Client: The target is aminopeptidase N from Mycobacteriales: MQRDPTAAGKRHAAQARAARPQFVVKDEAFTTVVEDDTLANATGRAMIAGIAAPGQGELLKPFARRYFQAIPGVWARRSGEVAQSVVIGLYPHWDISEQGITAAEEFLSDPEVPPALRRLVLEGQAAVQRSLRARNFDADG

The starting nanobody is: QVQLQESGGGLVQAGGSLRLSCAASGSISEFDYTGWYRQAPGKQREFVAISWDGRTDYAGSVKGRFTISRDNAKNTVYLQMNSLEPEDTAVYYCNVYKKNKLYWGQGTQVTVSA

Predicted structure:
């Protein structure tokens, strides 16, 4: 199916807006992605890409914590496709730290976490663990 | 588990100052971040200020006039509000984040008269 050109332009604008390095911008974008049940998946992915713009790890640290509070609700309320997109895309890959790994462990300690959600969080945690090991290896170098 | 109590609100004339306090149960040095939001009648709650890892950020409308700070010995987060304007009238809420949970206070009213 051919794309609507104005829809693509709106998605690019959504990504650019969410990429701005200001807490209020990230706060509004994050809140929209996790709370707006009417948000189209393509628009949500564009906003997520903007939130996770490179080089903003220190700005994004508060959202690494908010992620774990938010995703059970996203999982319960959204379609499986959208929920997976949010859980995978918003995973705090920018928080390459022992504290971030521990935050994921605390989330996973809850036996009520659905098995599919648990697997996605484990995959994100593993990626951060690999990044942390790579960072430590380079520092020893 | 974390209880927050705001205070320091009130009526002030334009150009005046107020210092809001947010007293927390437990040690505030263990919070991942602390923040202030506000809500005017009929409007959505909006971001005011945040502090994390020695960093701060502010909404554009309050930058240069408001300062977030903390006193670990008193387990209290502050919002110093200078050069107040009528559009700053709102209920102000503090929040903190600890162990994957976000906690909110009950709010304190700030009213700025012309």
């Amino acid at each position: 199916m051919q794309r609507d050109p104005t829809a693509a332009g709106k998605r690019h604008a959504a990504q650019a807006r969410a990429a701005r390095p200001q807490f209020v911008v990230k706060d509004e974008a994050f809140t929209t992605v996790v709370e707006d049940d009417t948000l189209a998946n393509a628009t949500g992915r564009a906003m997520i890409a903007g939130i996770a713009a490179p080089g903003q790890g220190e700005l994004l640290k508060p959202f690494a914590r908010r992620y774990f509070q938010a995703i059970p609700g996203v999982w319960a309320r959204r379609s499986g496709e959208v929920a997976q997109s949010v859980v995978i895309g918003l995973y705090p890959h920018w928080d390459i730290s022992e504290q971030g790994i521990t935050a994921a462990e605390e989330f996973l300690s809850d036996p009520e976490v659905p098995p599919a959600l648990r697997r996605l969080v484990l995959e994100g945690q593993a990626a951060v663990q690999r990044s942390l090991r790579a960072r430590n290896f380079d520092a020893d170098g | 588990q974390v209880q927050l109590q705001e205070s320091g609100g009130g009526l002030v004339q334009a150009g005046g100052s107020l210092r809001l306090s947010c007293a927390a149960s437990g040690s505030i040095s263990e919070f991942d971040y602390t923040g202030w939001y506000r809500q005017a009648p009929g409007k959505q709650r909006e971001f005011v200020a945040i502090s994390w890892d020695g960093r701060t950020d502010y909404a554009g409308s309050v930058k240069g006039r408001f300062t977030i700070s903390r006193d670990n010995a008193k387990n209290t987060v502050y919002l110093q509000m200078n050069s107040l304007e009528p559009e700053d009238t709102a209920v102000y809420y503090c929040n903190v984040y600890k162990k994957n949970k976000l906690y909110w206070g009950q709010g304190t009213q700030v009213t700025v008269s012309a």

Consultant: All structures and binding effects here are predictions from computer models of the interface, not measurements.

Client: Numbering each chain sequentially, what does the nanobody mutation Leu102Lys do?

Consultant: Predicted binding is much weaker. Leu102, in the binder's CDR3, makes a backbone hydrogen bond to target Gln69, whereas the lysine variant has no reliable placement. Lysine keeps that backbone, so its positive charge may be the trouble, with target Arg66 nearby.

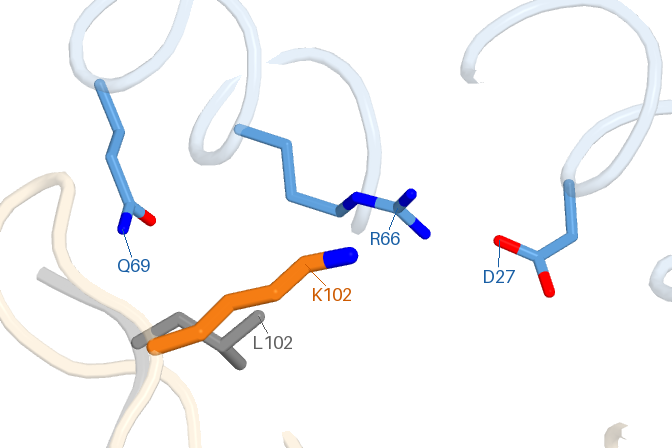
Leu102Lys overlaid on the earlier pose near target Asp27, Arg66 and Gln69, with the old side chain gray, the new one orange and target residues blue. The close-ups each come from a single predicted structure, whose polar contacts are dashed; some don't hold up in repeat predictions, and the text doesn't count them.

Client: What about Tyr97Asp + Lys101Arg?

Consultant: The calculation strongly disfavors the pair. In CDR3, Tyr97 lies against target Arg65 and Arg66 and hydrogen-bonds to the Arg65 backbone, while Lys101 only grazes target Gln69. The variant's binding mode is uncertain. Tyr97 has more to lose, but this pair cannot separate the effects.

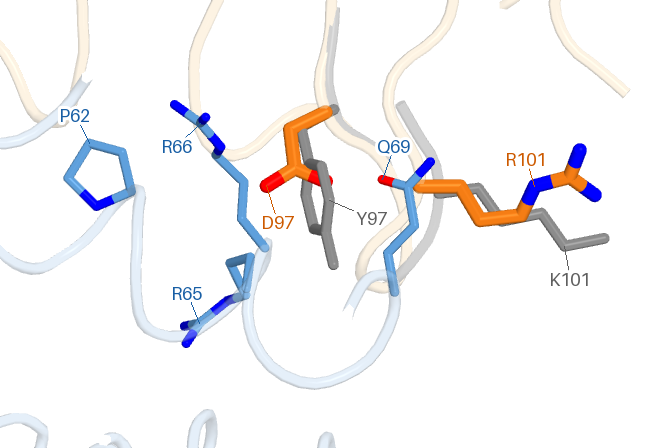
Tyr97Asp + Lys101Arg overlaid on the earlier pose, with target Pro62, Arg65, Arg66 and Gln69.

Client: And Lys101Ser + Leu102Asn?

Consultant: That is expected to be a far weaker binder. Both positions neighbor target Gln69, and with these smaller polar residues the model finds no convincing fit. Losing leucine's hydrophobic bulk could matter, though the serine may contribute.

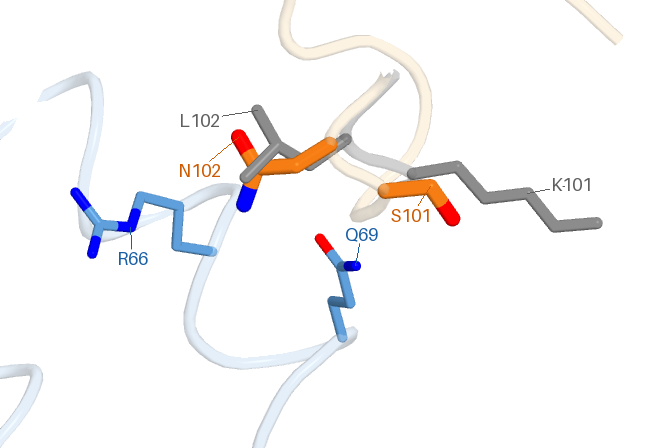
Lys101Ser + Leu102Asn overlaid on the earlier pose, with target Arg66 and Gln69.

Client: How does Asn100Asp fare?

Consultant: It is predicted to diminish binding sharply. Asn100, in CDR3, rests on target Phe68 and hydrogen-bonds to the backbone of target Ala103. The variant has no dependable pose. Aspartate has a similar shape but lacks the side-chain hydrogen-bond donor, and its charge probably sits poorly near Phe68 and target Glu106.

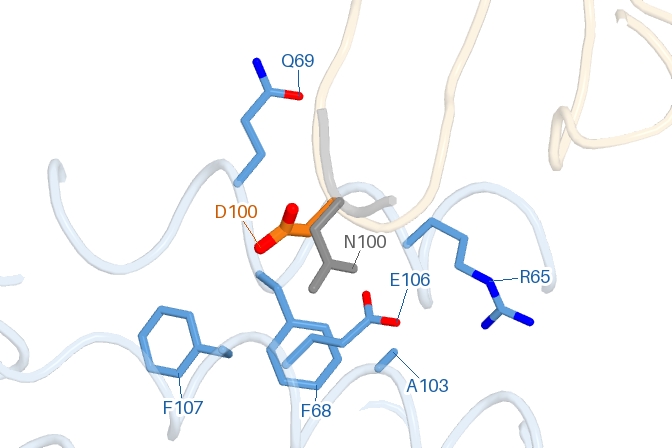
Asn100Asp overlaid on the earlier pose, with target Arg65, Phe68, Gln69, Ala103, Glu106 and Phe107.

Client: What does Tyr97Asp do alone?

Consultant: It is expected to hurt badly even without Lys101Arg, and again the placement is uncertain. An acid might seem a natural partner for target Arg65 and Arg66, but short aspartate probably cannot replace the surface that tyrosine lays against them.

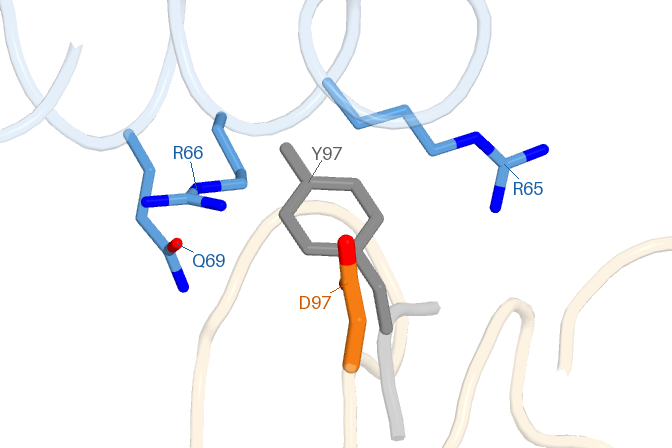
Tyr97Asp, with target Arg65, Arg66 and Gln69.

Client: How about Tyr33His + Leu102Phe?

Consultant: Predicted binding drops steeply. Tyr33, in CDR1, contacts target Pro62 and Arg66, and the variant settles into no clear arrangement. Histidine offers a smaller, more polar ring, while phenylalanine may be too bulky beside target Gln69. Either could be responsible.

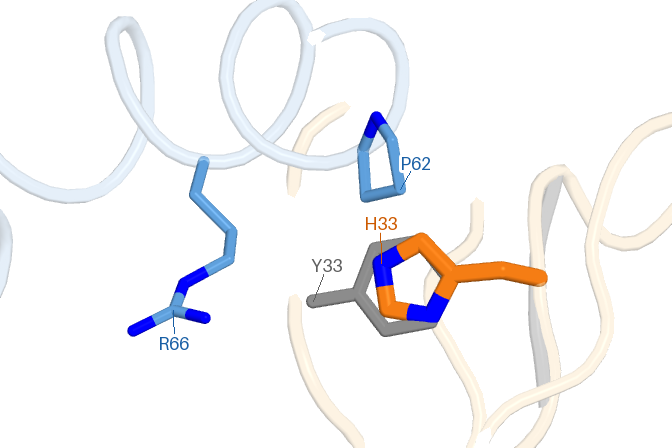
Tyr33His overlaid on the earlier pose, with target Pro62 and Arg66.

Client: What happens with Asp57Glu?

Consultant: It is predicted to boost binding and becomes the baseline. Asp57, in CDR2, touches target Phe23 and hydrogen-bonds to its backbone. Glutamate keeps the packing but loses that bond, and binder Tyr97 loses contact with target Arg66. The longer side chain may fit more comfortably, but the contacts do not explain the gain.

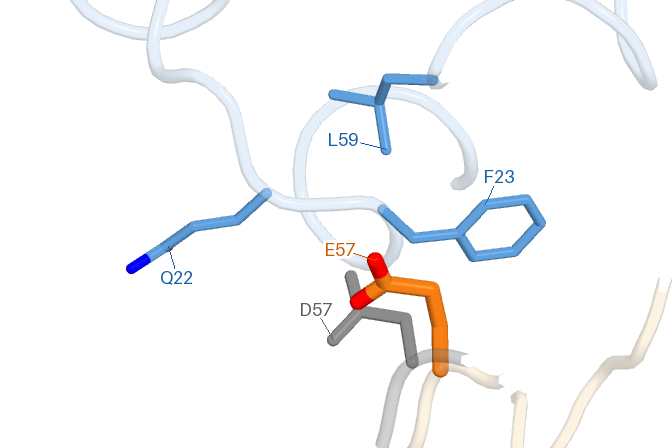
Asp57Glu, with target Gln22, Phe23 and Leu59.

Client: From there, what about Asp32Trp + Arg55Met?

Consultant: The pair is heavily disfavored by the calculation. Asp32, in CDR1, forms a salt bridge with target Arg65, while Arg55, in CDR2, only brushes target Glu58 and Leu59 in this baseline. No trustworthy pose emerges. Tryptophan cannot form that salt bridge, a plausible cause, though the mutations are not separated.

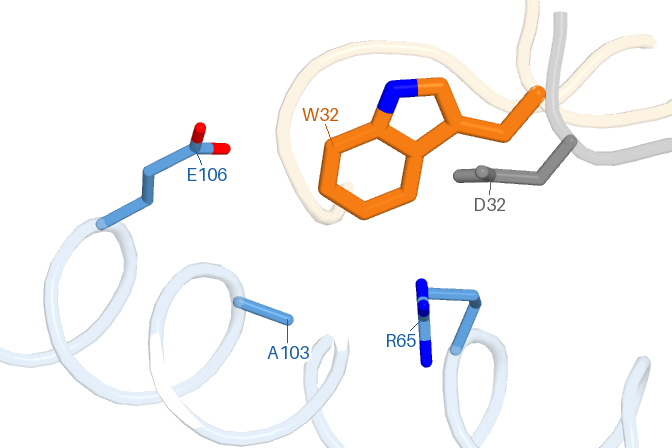
Asp32Trp, with target Arg65, Ala103 and Glu106.

Client: And Trp52Ile + Asn100Pro?

Consultant: This variant is expected to be a much weaker binder. Trp52, in CDR2, spreads across target Phe23, Leu59, Lys61 and Pro62 and hydrogen-bonds to the Glu58 backbone. Asn100 meets target Phe68 and Ala103. The variant cannot be placed reliably. Isoleucine would cover less surface, and proline could distort CDR3.

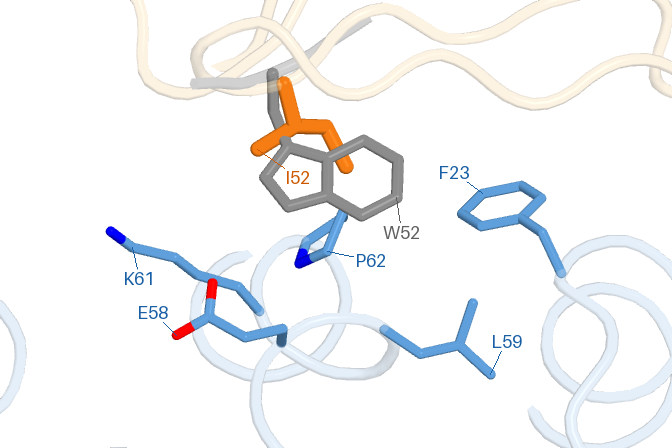
Trp52Ile overlaid on the earlier pose, with target Phe23, Glu58, Leu59, Lys61 and Pro62.

Client: Does Lys99Ser change anything?

Consultant: Predicted binding is essentially unchanged, so the baseline stays. Lysine and serine alike make only glancing contact with target Glu106, suggesting that this CDR3 charge contributes little. Binder Asp53 also stops packing against target Lys61, with no evident cost.

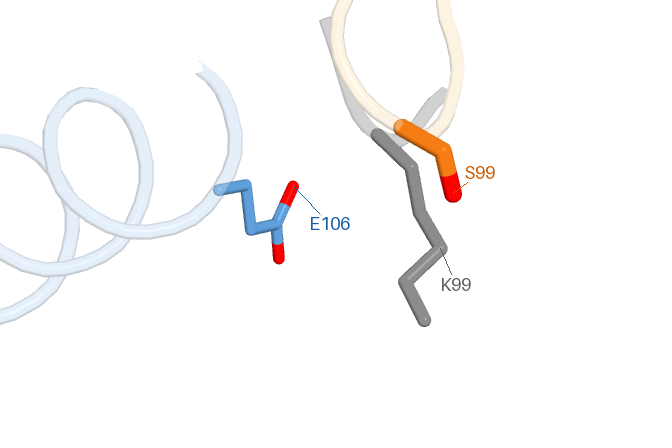
Lys99Ser, with target Glu106.

Client: What about Trp52Phe + Asn100Lys?

Consultant: Together they are expected to hurt greatly, and the binding mode is unresolved. Phenylalanine is aromatic but smaller than tryptophan and cannot donate a side-chain hydrogen bond to target Glu58. Lysine brings a charge toward target Phe68. With both changed, neither can be singled out.

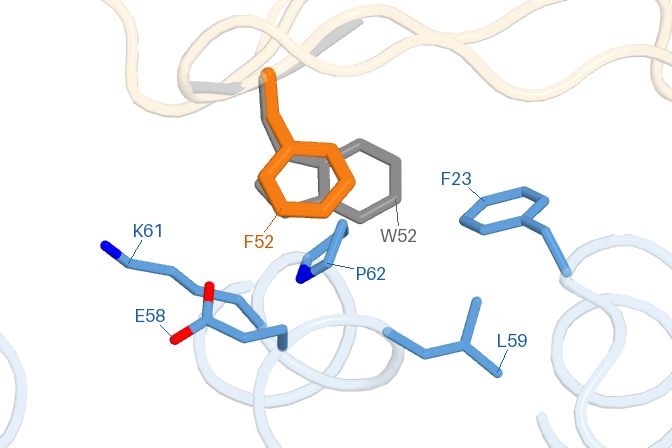
Trp52Phe overlaid on the earlier pose, with target Phe23, Glu58, Leu59, Lys61 and Pro62.

Client: How does Leu102Ile compare?

Consultant: The calculation favors it, and it is carried forward. Isoleucine still packs against target Gln69, although the backbone hydrogen bond disappears. So do the bond from binder Tyr97 to target Arg65 and the packing of binder Asp53 on target Lys61. Hydrophobic bulk is preserved, but these contacts leave the improvement unexplained.

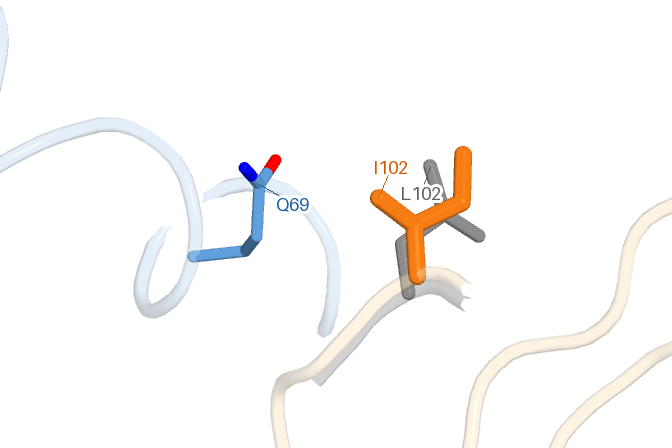
Leu102Ile, with target Gln69.

Client: What about Lys99Ser + Asn100Leu?

Consultant: Predicted binding is stronger, and both enter the baseline. Leu100 gives up asparagine's hydrogen bond to target Ala103 but lies against Phe68, Glu106 and Phe107. Ser99 still hardly reaches Glu106. Elsewhere, binder Glu57 picks up target Leu59, and Tyr97 regains its bond to target Arg65. Since Lys99Ser alone was neutral earlier, leucine is the likely source of the gain, plausibly by covering the aromatic patch.

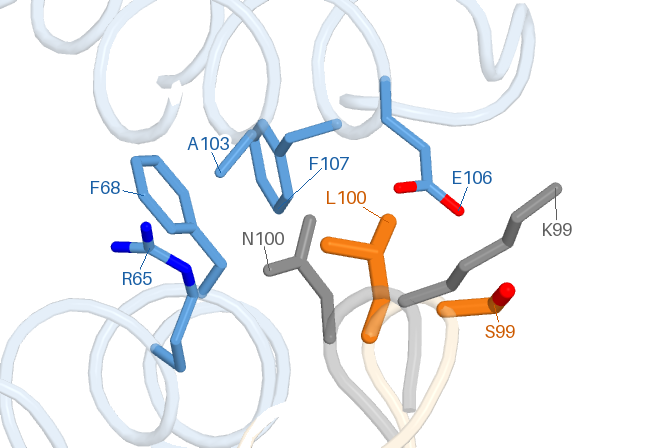
Lys99Ser + Asn100Leu, with target Arg65, Phe68, Ala103, Glu106 and Phe107.

Client: And Asp32Glu + Tyr97Gly?

Consultant: They are predicted to diminish binding substantially. Glu32 keeps the salt bridge and packing with target Arg65, but Gly97 has no lasting target contact. Binder Ile102 gains target Arg66, while Glu57 loses target Leu59 and Asp53 comes close to the like-charged target Glu58. Removing the tyrosine side chain seems the likelier cause, though it is not isolated.

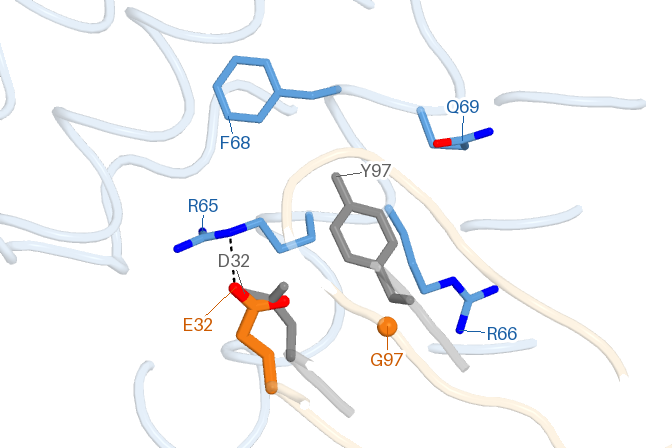
Asp32Glu + Tyr97Gly, with target Arg65, Arg66, Phe68 and Gln69.

Client: What does Tyr97Val do?

Consultant: It is expected to be a far weaker binder. Tyrosine packs and hydrogen-bonds at target Arg65, while the valine variant has no well-defined pose. Hydrophobicity alone appears insufficient, perhaps because valine, like aspartate and glycine, lacks the reach.

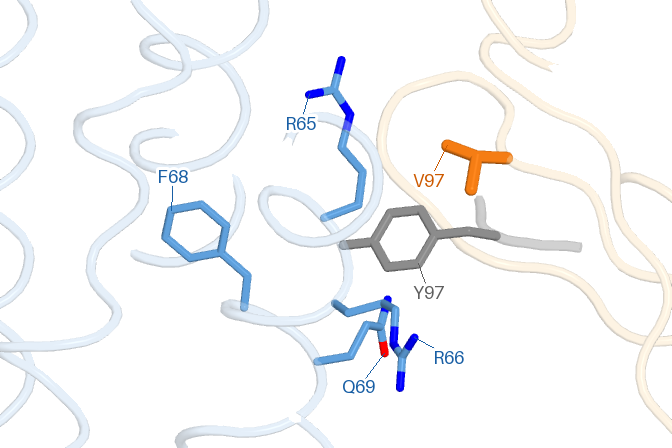
Tyr97Val, with target Arg65, Arg66, Phe68 and Gln69.

Client: And Tyr97Met + Ile102Leu?

Consultant: This pair is expected to help, and it is kept. Met97 lacks tyrosine's hydrogen bond but extends its packing from target Arg65 to Arg66 and Gln69. Restored Leu102 contacts Gln69 as isoleucine did, and binder Asp53 loses its salt bridge to target Lys61. Long, flexible methionine may mold to the arginines' hydrocarbon stems, although neither mutation is isolated here.

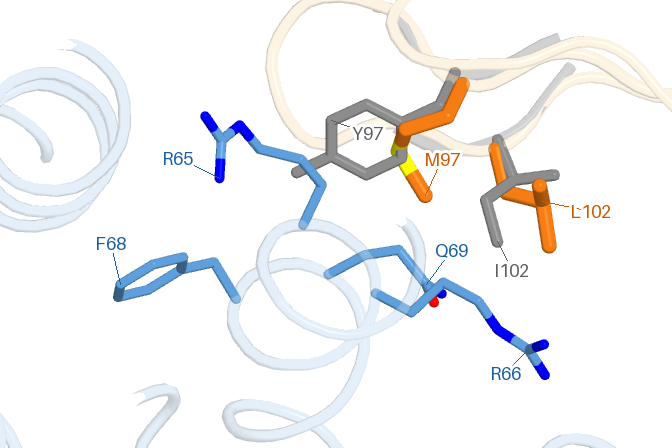
Tyr97Met + Ile102Leu, with target Arg65, Arg66, Phe68 and Gln69.

Client: Which design is best overall?

Consultant: The one carrying Asp57Glu + Tyr97Met + Lys99Ser + Asn100Leu. Its predicted binding is much stronger than the starting nanobody's, and its interface is modelled with confidence.

Its sequence is: QVQLQESGGGLVQAGGSLRLSCAASGSISEFDYTGWYRQAPGKQREFVAISWDGRTEYAGSVKGRFTISRDNAKNTVYLQMNSLEPEDTAVYYCNVMKSLKLYWGQGTQVTVSA

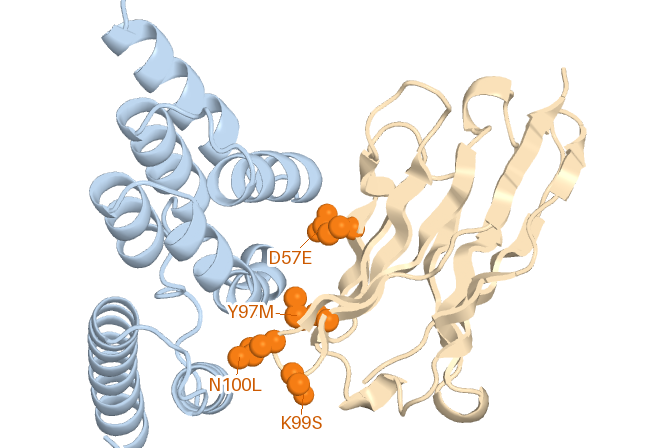
The final complex, with the target pale blue, the binder pale orange and side chains that differ from the start as orange spheres.

Client: What does this target want from a binder?

Consultant: The predictions favor broad packing across its helices. In CDR3, they favor a long, uncharged side chain at 97, such as methionine, against target Arg65, Arg66 and Gln69. Leucine suits position 100, over target Phe68, Ala103, Glu106 and Phe107, and leucine or isoleucine suits 102, beside Gln69. Position 99 accepts lysine or serine.

Target Phe23, Leu59 and Pro62 form another patch, covered between them by binder Phe47, Ile50, Trp52 and Glu57, with glutamate preferred to aspartate at 57. Binder Tyr33 meets target Pro62 and Arg66, Asp32 pairs with target Arg65, and framework Tyr37 hydrogen-bonds to target Asp27. Keeping Trp52, Tyr33 and an acid at 32 is prudent, though they were only changed alongside other mutations, and the framework contacts were never varied.

The calculation disfavors short side chains at 97, aspartate at 100 and lysine at 102. Individual hydrogen bonds appear more expendable than packing, since every favored variant gives one up.